A glutamate sits on a loop just past the end of a helix in 7,8-dihydroneopterin aldolase from Actinomycetes, an enzyme of folate biosynthesis. An 85-residue minibinder lays its β-strands across this helix and reaches the loop beyond.

Target sequence: MFARHQSASGPTAGRGVRSEHTGAESVRPVRPARRDVIRLMGISAVGHHGVFEAEKREGQPFAVDVVMHVDVAEAAATDDLTKTVNYAEVGDLVAGFIMGEPFDLIETLADRIAGTILQTQPLAGTVEVTVHKPQAPLPHEFHDVQVTVVRDRADLEASR

Starting binder: MKIESFELMETPEGQMPAFRVIVDGEEYVLQAIAPSGGYAYFVFYRVERDESGRRKLIDVAVFKVPLEELSEEKLKEVVLEKLSQ

The two are predicted to dock like this:
């Protein structure tokens, strides 16, 4: 993580970073894996999710937020797109789920979106998906209804 | 294993297209969810019905096909591949 890679300056002699351990013990501080976050907020479209026939027929606006836990250190160090999550692809997939086959529950929609992101973005470790349903058919004045699911790779393996 | 039916479903305007697929008497839905980055992405579901007759969609696979290779024939090939895994 720190400047062990100073390939942009100086001669390569003396920077030949190769550690060859011959029985030496090394203790490194434990740090959380995938502590960086990529947020994709407010992907919006009309969807037909809901338990009522009118919802399935007429549709309503939904929005989705995605929070992806990832380690972007290599991408940042190398400026390499292939070393991070493809958030453009994620946005396209999310929009497709909103406009896709309807589910009765937004919990199900959120769960399926999270699972697909984990399957298509191997660098993401944990994914948080929030589905917004601001026009949910409630007999109250309100601003929004939201469901957030949190899924990681263990959850993906368990669903297989 | 044989695909007995592969038909475009009628969906509301603006909804992503999907195919109803019958393989060995079992019903599936192949849902298009995005073109992205030169690929077409799909979610493949098995259809189950509860005692009340309500449809439930059970995840089978997520996959992508390069847009230049996208065809009904290619999709049928991938569907059979996923069902044989």
């Amino acid at each position: 993580m720190f400047a062990r890679h100073q390939s942009a300056s100086g001669p390569t002699a003396g920077r030949g970073v190769r550690s060859e351990h011959t029985g030496a013990e090394s203790v490194r501080p434990v740090r959380p894996a995938r502590r960086d976050v990529i947020r994709l907020m407010g992907i919006s479209a009309v969807g037909h999710h809901g338990v009522f026939e009118a919802e399935k027929r007429e549709g309503q606006p939904f929005a989705v937020d995605v929070v992806m836990h990832v380690d972007v250190a290599e991408a940042a160090a190398t400026d390499d797109l292939t070393k991070t999550v493809n958030y453009a692809e994620v946005g396209d997939l999310v929009a497709g789920f909103i406009m896709g086959e309807p589910f009765d529950l937004i919990e199900t929609l959120a769960d399926r979106i999270a699972g697909t992101i984990l399957q298509t973005q191997p660098l993401a470790g944990t994914v948080e998906v929030t589905v917004h349903k601001p026009q949910a058919p409630l007999p109250h004045e309100f601003h929004d209804v939201q469901v957030t699911v949190v899924r990681d790779r263990a959850d993906l393996e368990a669903s297989r | 294993m044989k695909i007995e039916s592969f038909e475009l479903m009628e969906t509301p305007e603006g909804q992503m297209p999907a195919f109803r697929v019958i393989v060995d008497g079992e019903e599936y839905v192949l849902q298009a969810i995005a073109p992205s980055g030169g690929y077409a992405y799909f979610v493949f579901y098995r259809v189950e019905r509860d005692e009340s007759g309500r449809r439930k969609l059970i995840d089978v696979a997520v996959f992508k096909v390069p847009l230049e290779e996208l065809s009904e024939e290619k999709l049928k090939e991938v569907v059979l591949e996923k069902l044989s895994q």

The glutamate is the target's E101. Binder Q31 hydrogen bonds to its backbone, and binder R55 forms a salt bridge with its side chain. Along the helix, binder I33 rests on target L93, G96 and F97, while at the edge of the site binder D59 pairs with target R112.

All structures here are predictions, and every effect is computed at the modelled interface rather than measured. Each variant is compared with the parent, the best design up to that point. Replacements are always in the binder.

## Variant 1: positions 34 and 54

A34->V + R54->Y gives a large predicted loss. In strand 3, valine keeps alanine's contact with target D92 and adds A95, while Y54 settles against target D104, which the arginine only grazed. However, binder M16 loses target G96 and binder I33 loses target F97. The new bulk may shift the binder on the helix.

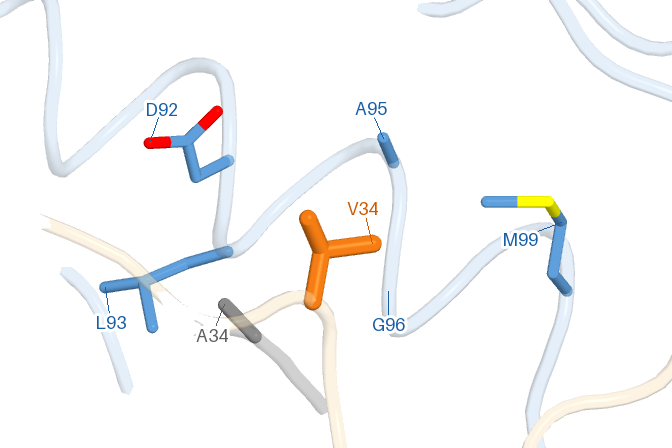
A34->V near target D92, L93 and A95, with the old side chain gray, the new one orange and target residues blue. These views use one predicted model apiece and draw its polar contacts as dashes; the text follows the consensus of the predictions, so the two can differ.

## Variant 2: positions 43 and 57

V43->I + L57->E is expected to be a much weaker binder. In the parent, V43 touches target F97, and L57 lies against target E101 while its backbone hydrogen bonds to target R112. The variant cannot be placed reliably. Putting a carboxylate beside E101 is a plausible cause, though the larger isoleucine may contribute.

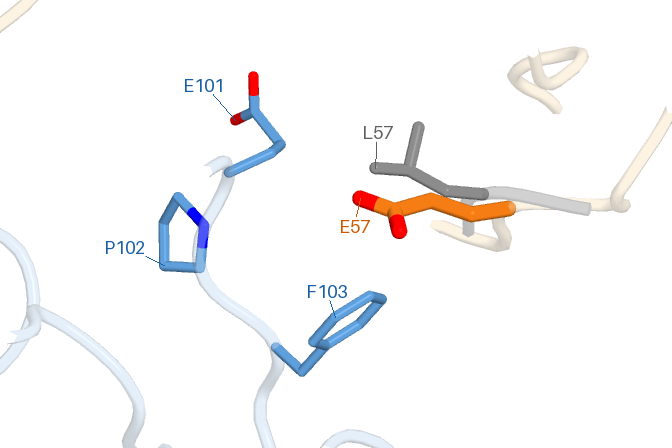
L57->E laid onto the earlier design's pose, with target E101, P102 and F103.

## Variant 3: positions 29 and 33

V29->P + I33->V brings a large predicted loss, with no dependable model of the complex. Both sit in strand 3, where V29 only brushes target E101 but I33 covers target L93, G96 and F97. Valine offers that patch less hydrocarbon, and proline, lacking a backbone NH, probably disturbs the strand.

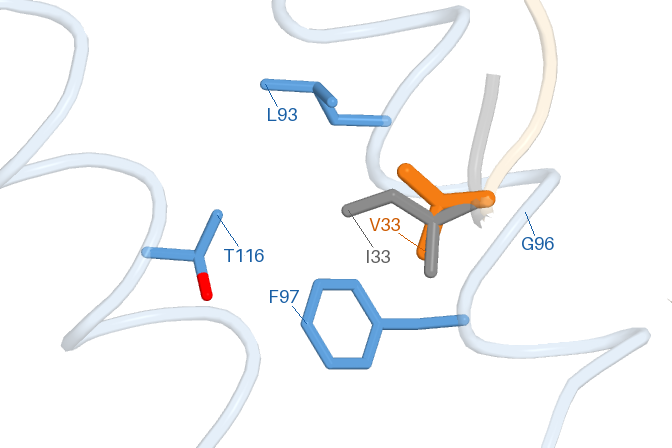
I33->V with target L93, G96, F97 and T116.

## Variant 4: positions 15, 31, 34 and 62

With Q15->N + Q31->K + A34->K + V62->Q, we expect a far weaker binder. The original residues all meet the target: Q15 at G100, Q31 at G100 and E101, A34 at D92, and V62 at T116 and Q119. Although the lysines could in principle pair with nearby acids, no clear binding arrangement emerges, and no single replacement can be blamed.

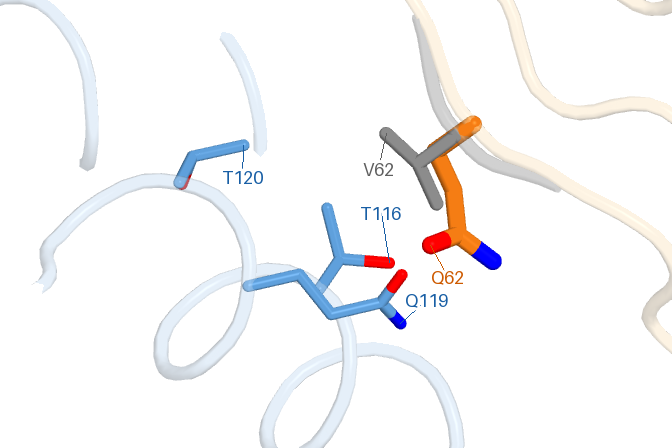
V62->Q laid onto the earlier design's pose, with target T116, Q119 and T120.

## Variant 5: positions 15 and 57

Q15->L + L57->P produces a large predicted loss, and the binder's placement becomes uncertain. Q15 had rested on target G100 from its loop. Proline at 57 restricts the backbone of strand 5 just where it hydrogen bonds to target R112, making it a likely culprit, but the leucine's effect cannot be separated.

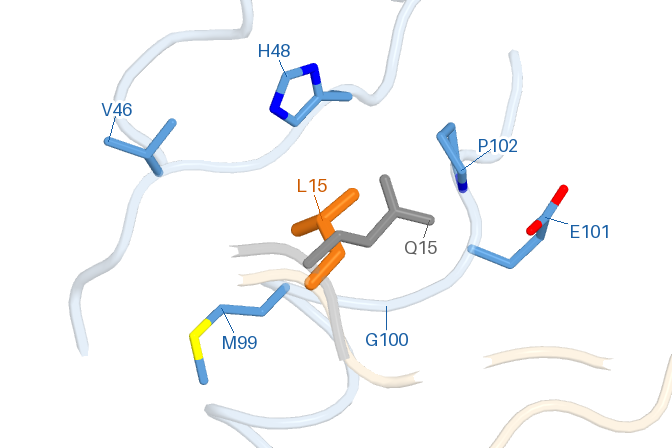
Q15->L with target H48, M99, G100, E101 and P102.

## Variant 6: positions 15 and 41

Q15->M + Y41->F yields a predicted gain. Methionine trades glutamine's contact with target G100 for target H48 and P102, whose rings should suit a flexible nonpolar chain. In strand 4, F41 gives up the tyrosine's hydrogen bond to target E89 but still lies against E89 and L93, so that bond appears dispensable here. Both replacements enter the parent.

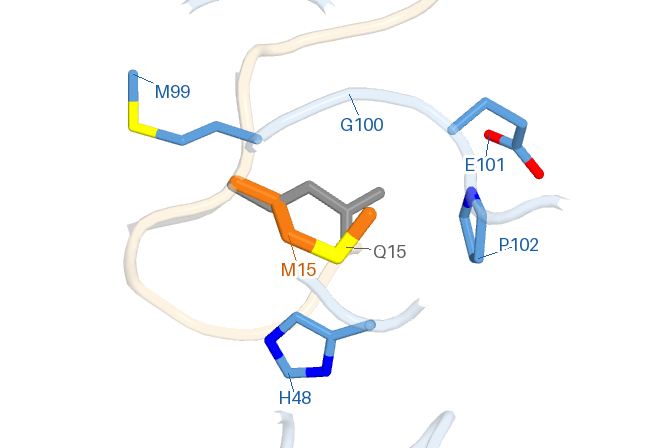
Q15->M with target H48, G100 and P102.

## Variant 7: positions 50 and 59

D50->S + D59->E results in a large predicted loss. Position 50 stays clear of the target either way. In strand 5, D59 had a salt bridge to target R112; the longer glutamate instead hydrogen bonds to target Q119, and binder L57 loses the contact with target F103 that it has in the parent. The charge is unchanged, which suggests that reach matters.

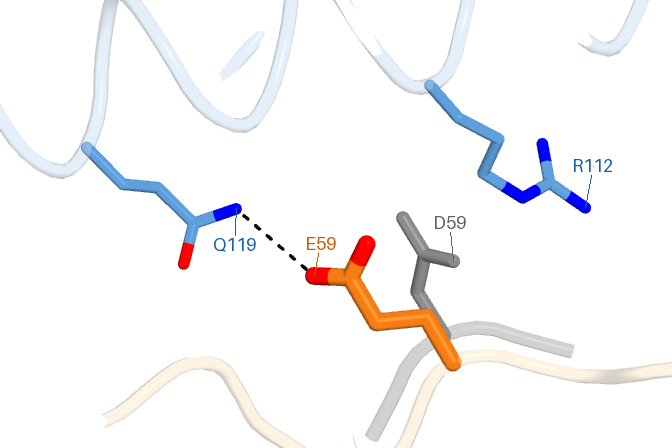
D59->E with target R112 and Q119.

## Variant 8: positions 12 and 57

P12->K + L57->I should be a much weaker binder, and the prediction settles on no firm complex. P12 had lain against target H48, and L57 against target E101 and F103. Lysine may loosen the loop that proline stiffened, while isoleucine's earlier branch may fit poorly where leucine sat.

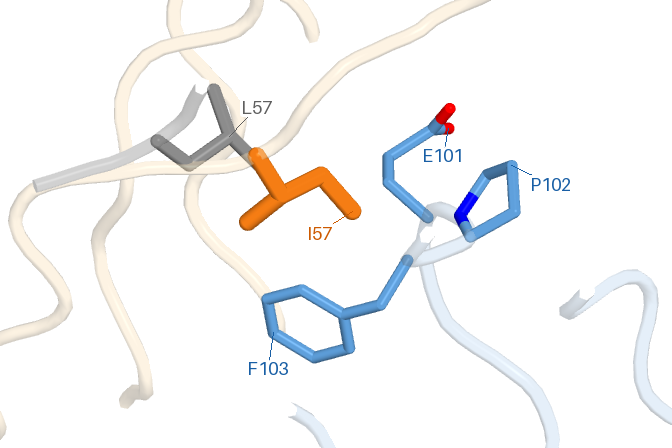
L57->I with target E101, P102 and F103.

## Variant 9: positions 45 and 49

For Y45->F + R49->K, the predicted loss is large. The ring at 45, in strand 4, contacts target F103 with or without its hydroxyl, and neither residue at 49 engages the target consistently. The contacts do not explain this result.

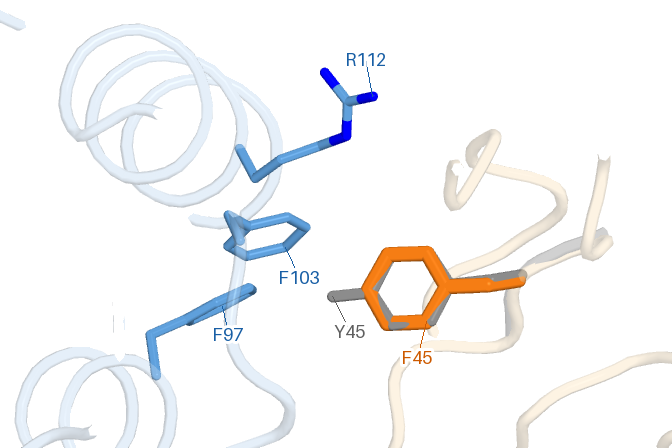
Y45->F with target F97, F103 and R112.

## Variant 10: positions 14, 16, 33 and 36

G14->W + M16->L + I33->R + S36->Q is expected to be a far weaker binder. In the parent, G14 skims target M99, M16 covers target G96 and M99 with a backbone hydrogen bond to the latter, and S36 hydrogen bonds to target D92. The variant has no trustworthy placement. Arginine on the hydrophobic patch under I33 is one likely problem among several.

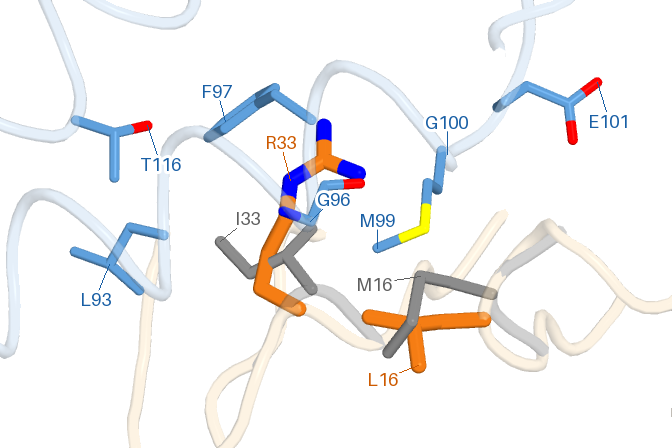
I33->R and M16->L laid onto the earlier design's pose, with target L93, G96, F97 and M99.

## Variant 11: positions 11 and 29

T11->Q + V29->I gives a predicted gain. The longer glutamine reaches from its loop to hydrogen bond with target E101, where threonine made no lasting contact, and isoleucine turns valine's glancing touch on E101 into proper packing. Binder R55 also gains a hydrogen bond to the backbone of target P102, though binder M15 slips off that proline. Closer enclosure of E101 may explain the gain, and both replacements are carried forward.

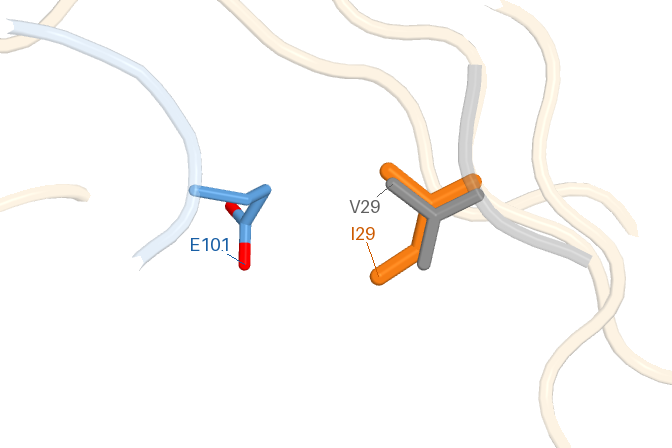
V29->I with target E101.

## Variant 12: positions 41 and 45

F41->P + Y45->R leads to a large predicted loss. It removes the strand 4 rings that cover target E89 and L93 on one side and F103 on the other, and no convincing complex remains. Proline probably also distorts the sheet.

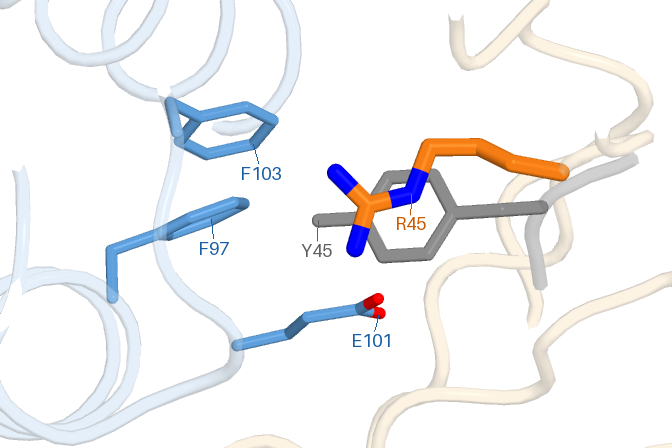
Y45->R with target F97, E101 and F103.

## Variant 13: positions 9, 32, 44 and 84

M9->K + A32->L + F44->L + S84->A is expected to be a stronger binder. K9 forms a salt bridge with target E101, which methionine hardly reached; the other replaced positions stay off the interface. Meanwhile binder Q11 loses its hydrogen bond to target E101, S36 its contact with target E89, and R54 a salt bridge to target D104. The new charge pair is the most visible explanation, but changes within the binder could contribute. All four join the parent.

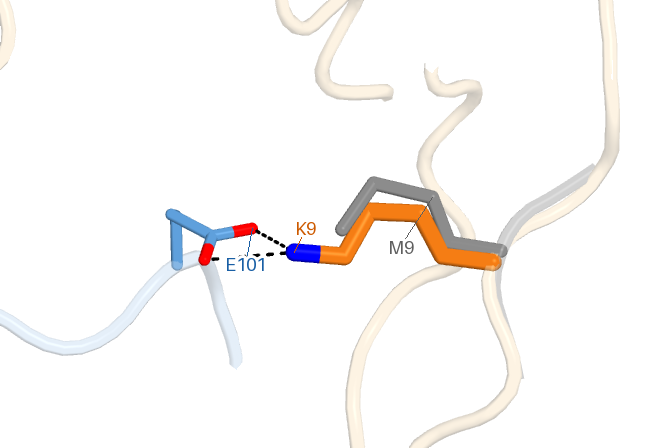
M9->K with target E101.

## Variant 14: positions 13, 15, 35 and 41

E13->L + M15->Q + P35->A + F41->K carries a large predicted loss and leaves the binding geometry unresolved. E13 and P35 only fringe target H48 and D92, respectively. The other replacements undo the methionine on target H48 and P102 and put a charge where F41 covered target L93, so lost nonpolar packing is a reasonable guess.

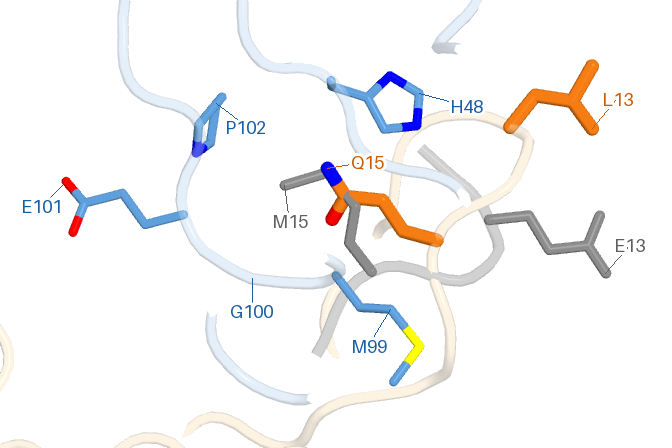
M15->Q and E13->L with target H48, G100 and P102.

## Variant 15: positions 14 and 31

G14->K + Q31->I makes for a predicted loss. Lysine, like glycine, scarcely meets target M99. I31 still touches target E101 but loses G100, and its side chain cannot hydrogen bond to the E101 backbone. Binder L57 also leaves E101. New contacts from binder M15 and M16 to target G100, and from Y45 to target R112, apparently do not compensate.

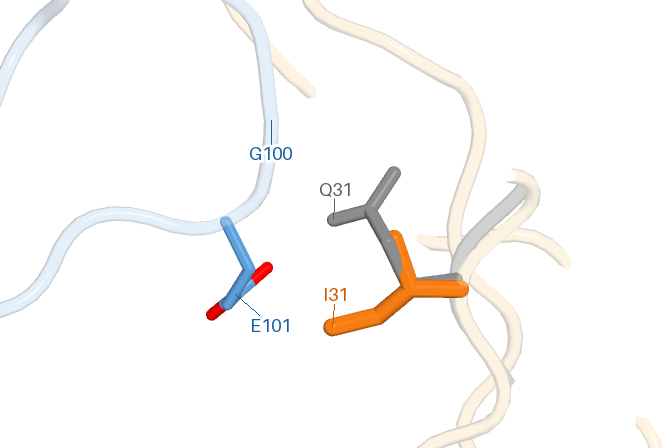
Q31->I with target G100 and E101.

## Variant 16: positions 33 and 36

I33->E + S36->K is expected to be a much weaker binder. E33 keeps target F97 and hydrogen bonds to its backbone, but abandons L93 and G96. K36 touches target D92 without the serine's hydrogen bond or any salt bridge. As with arginine at 33, a charge probably suits this hydrophobic patch poorly.

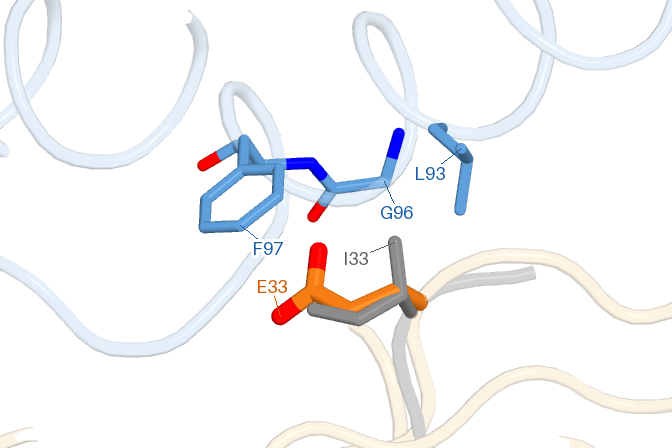
I33->E with target L93, G96 and F97.

## Variant 17: positions 34 and 54

A34->Y + R54->N comes out as a predicted loss. Tyrosine keeps alanine's contacts with target D92 and L93 and adds a hydrogen bond to target E89, while N54 gives up a faint contact with target D104. Binder F41 moves from target E89 and L93 to T116, and binder V62 loses target Q119. As with valine, extra bulk at 34 seems to displace its neighbours.

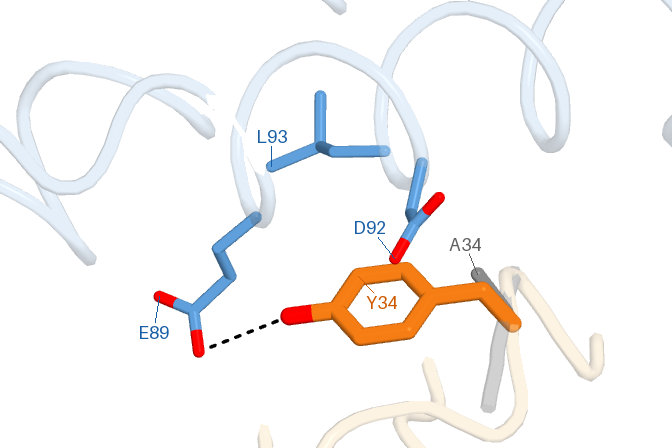
A34->Y with target E89, D92 and L93.

## Variant 18: positions 12, 18, 43 and 59

P12->D + A18->R + V43->H + D59->W gives a large predicted loss. R18 gains a salt bridge to target E101, H43 presses more closely on target F97, and W59 spreads over target R112, G115 and T116. Against this, the salt bridge to R112 disappears, position 12 leaves target H48, and binder V62 leaves target Q119. The added contacts seem not to repay those losses.

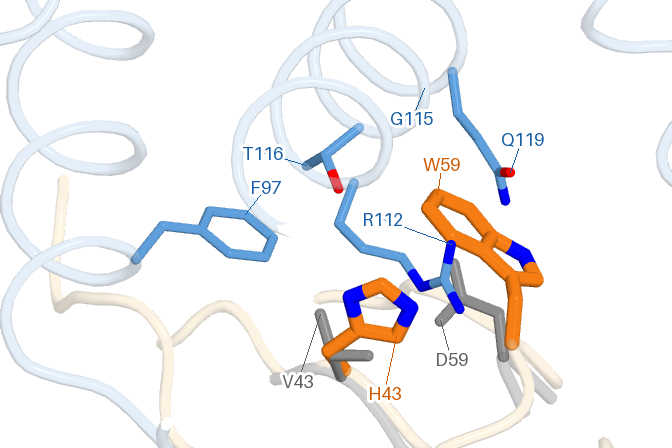
D59->W and V43->H with target F97, R112, G115, T116 and Q119.

## What this target wants

The best design is variant 13, which carries M9->K + T11->Q + Q15->M + V29->I + A32->L + Y41->F + F44->L + S84->A. It is expected to be a much stronger binder than the starting design, and its interface is modelled with confidence.

Final binder: MKIESFELKEQPEGMMPAFRVIVDGEEYILQLIAPSGGYAFFVLYRVERDESGRRKLIDVAVFKVPLEELSEEKLKEVVLEKLAQ

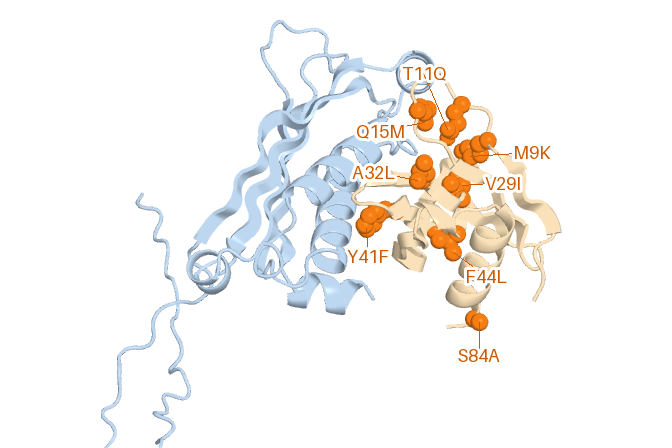
The final complex, with the target pale blue, the binder pale orange and side chains that differ from the start as orange spheres.

Since the replacements came in groups, single-position preferences remain inferences. The predictions favor surrounding target E101 with positive charge from binder K9 and R55, packing from I29 and L57, and a backbone-directed hydrogen bond from Q31. Along the target's L93 to M99, they favor nonpolar side chains at binder M16, I33 and F41, with a small alanine at 34 and a serine at 36 to bond with target D92. At the edges, they favor binder P12 and M15 against target H48, Y45 against target F103, and the short acid D59 paired with target R112.

The predictions disfavor variants that put charge on the hydrophobic patch, prolines in the contacting strands or bulk at 34. Even conservative replacements at 45, 57 and 59 appear only in variants with large predicted losses. New contacts are favored when they leave the helix packing and the R112 salt bridge in place.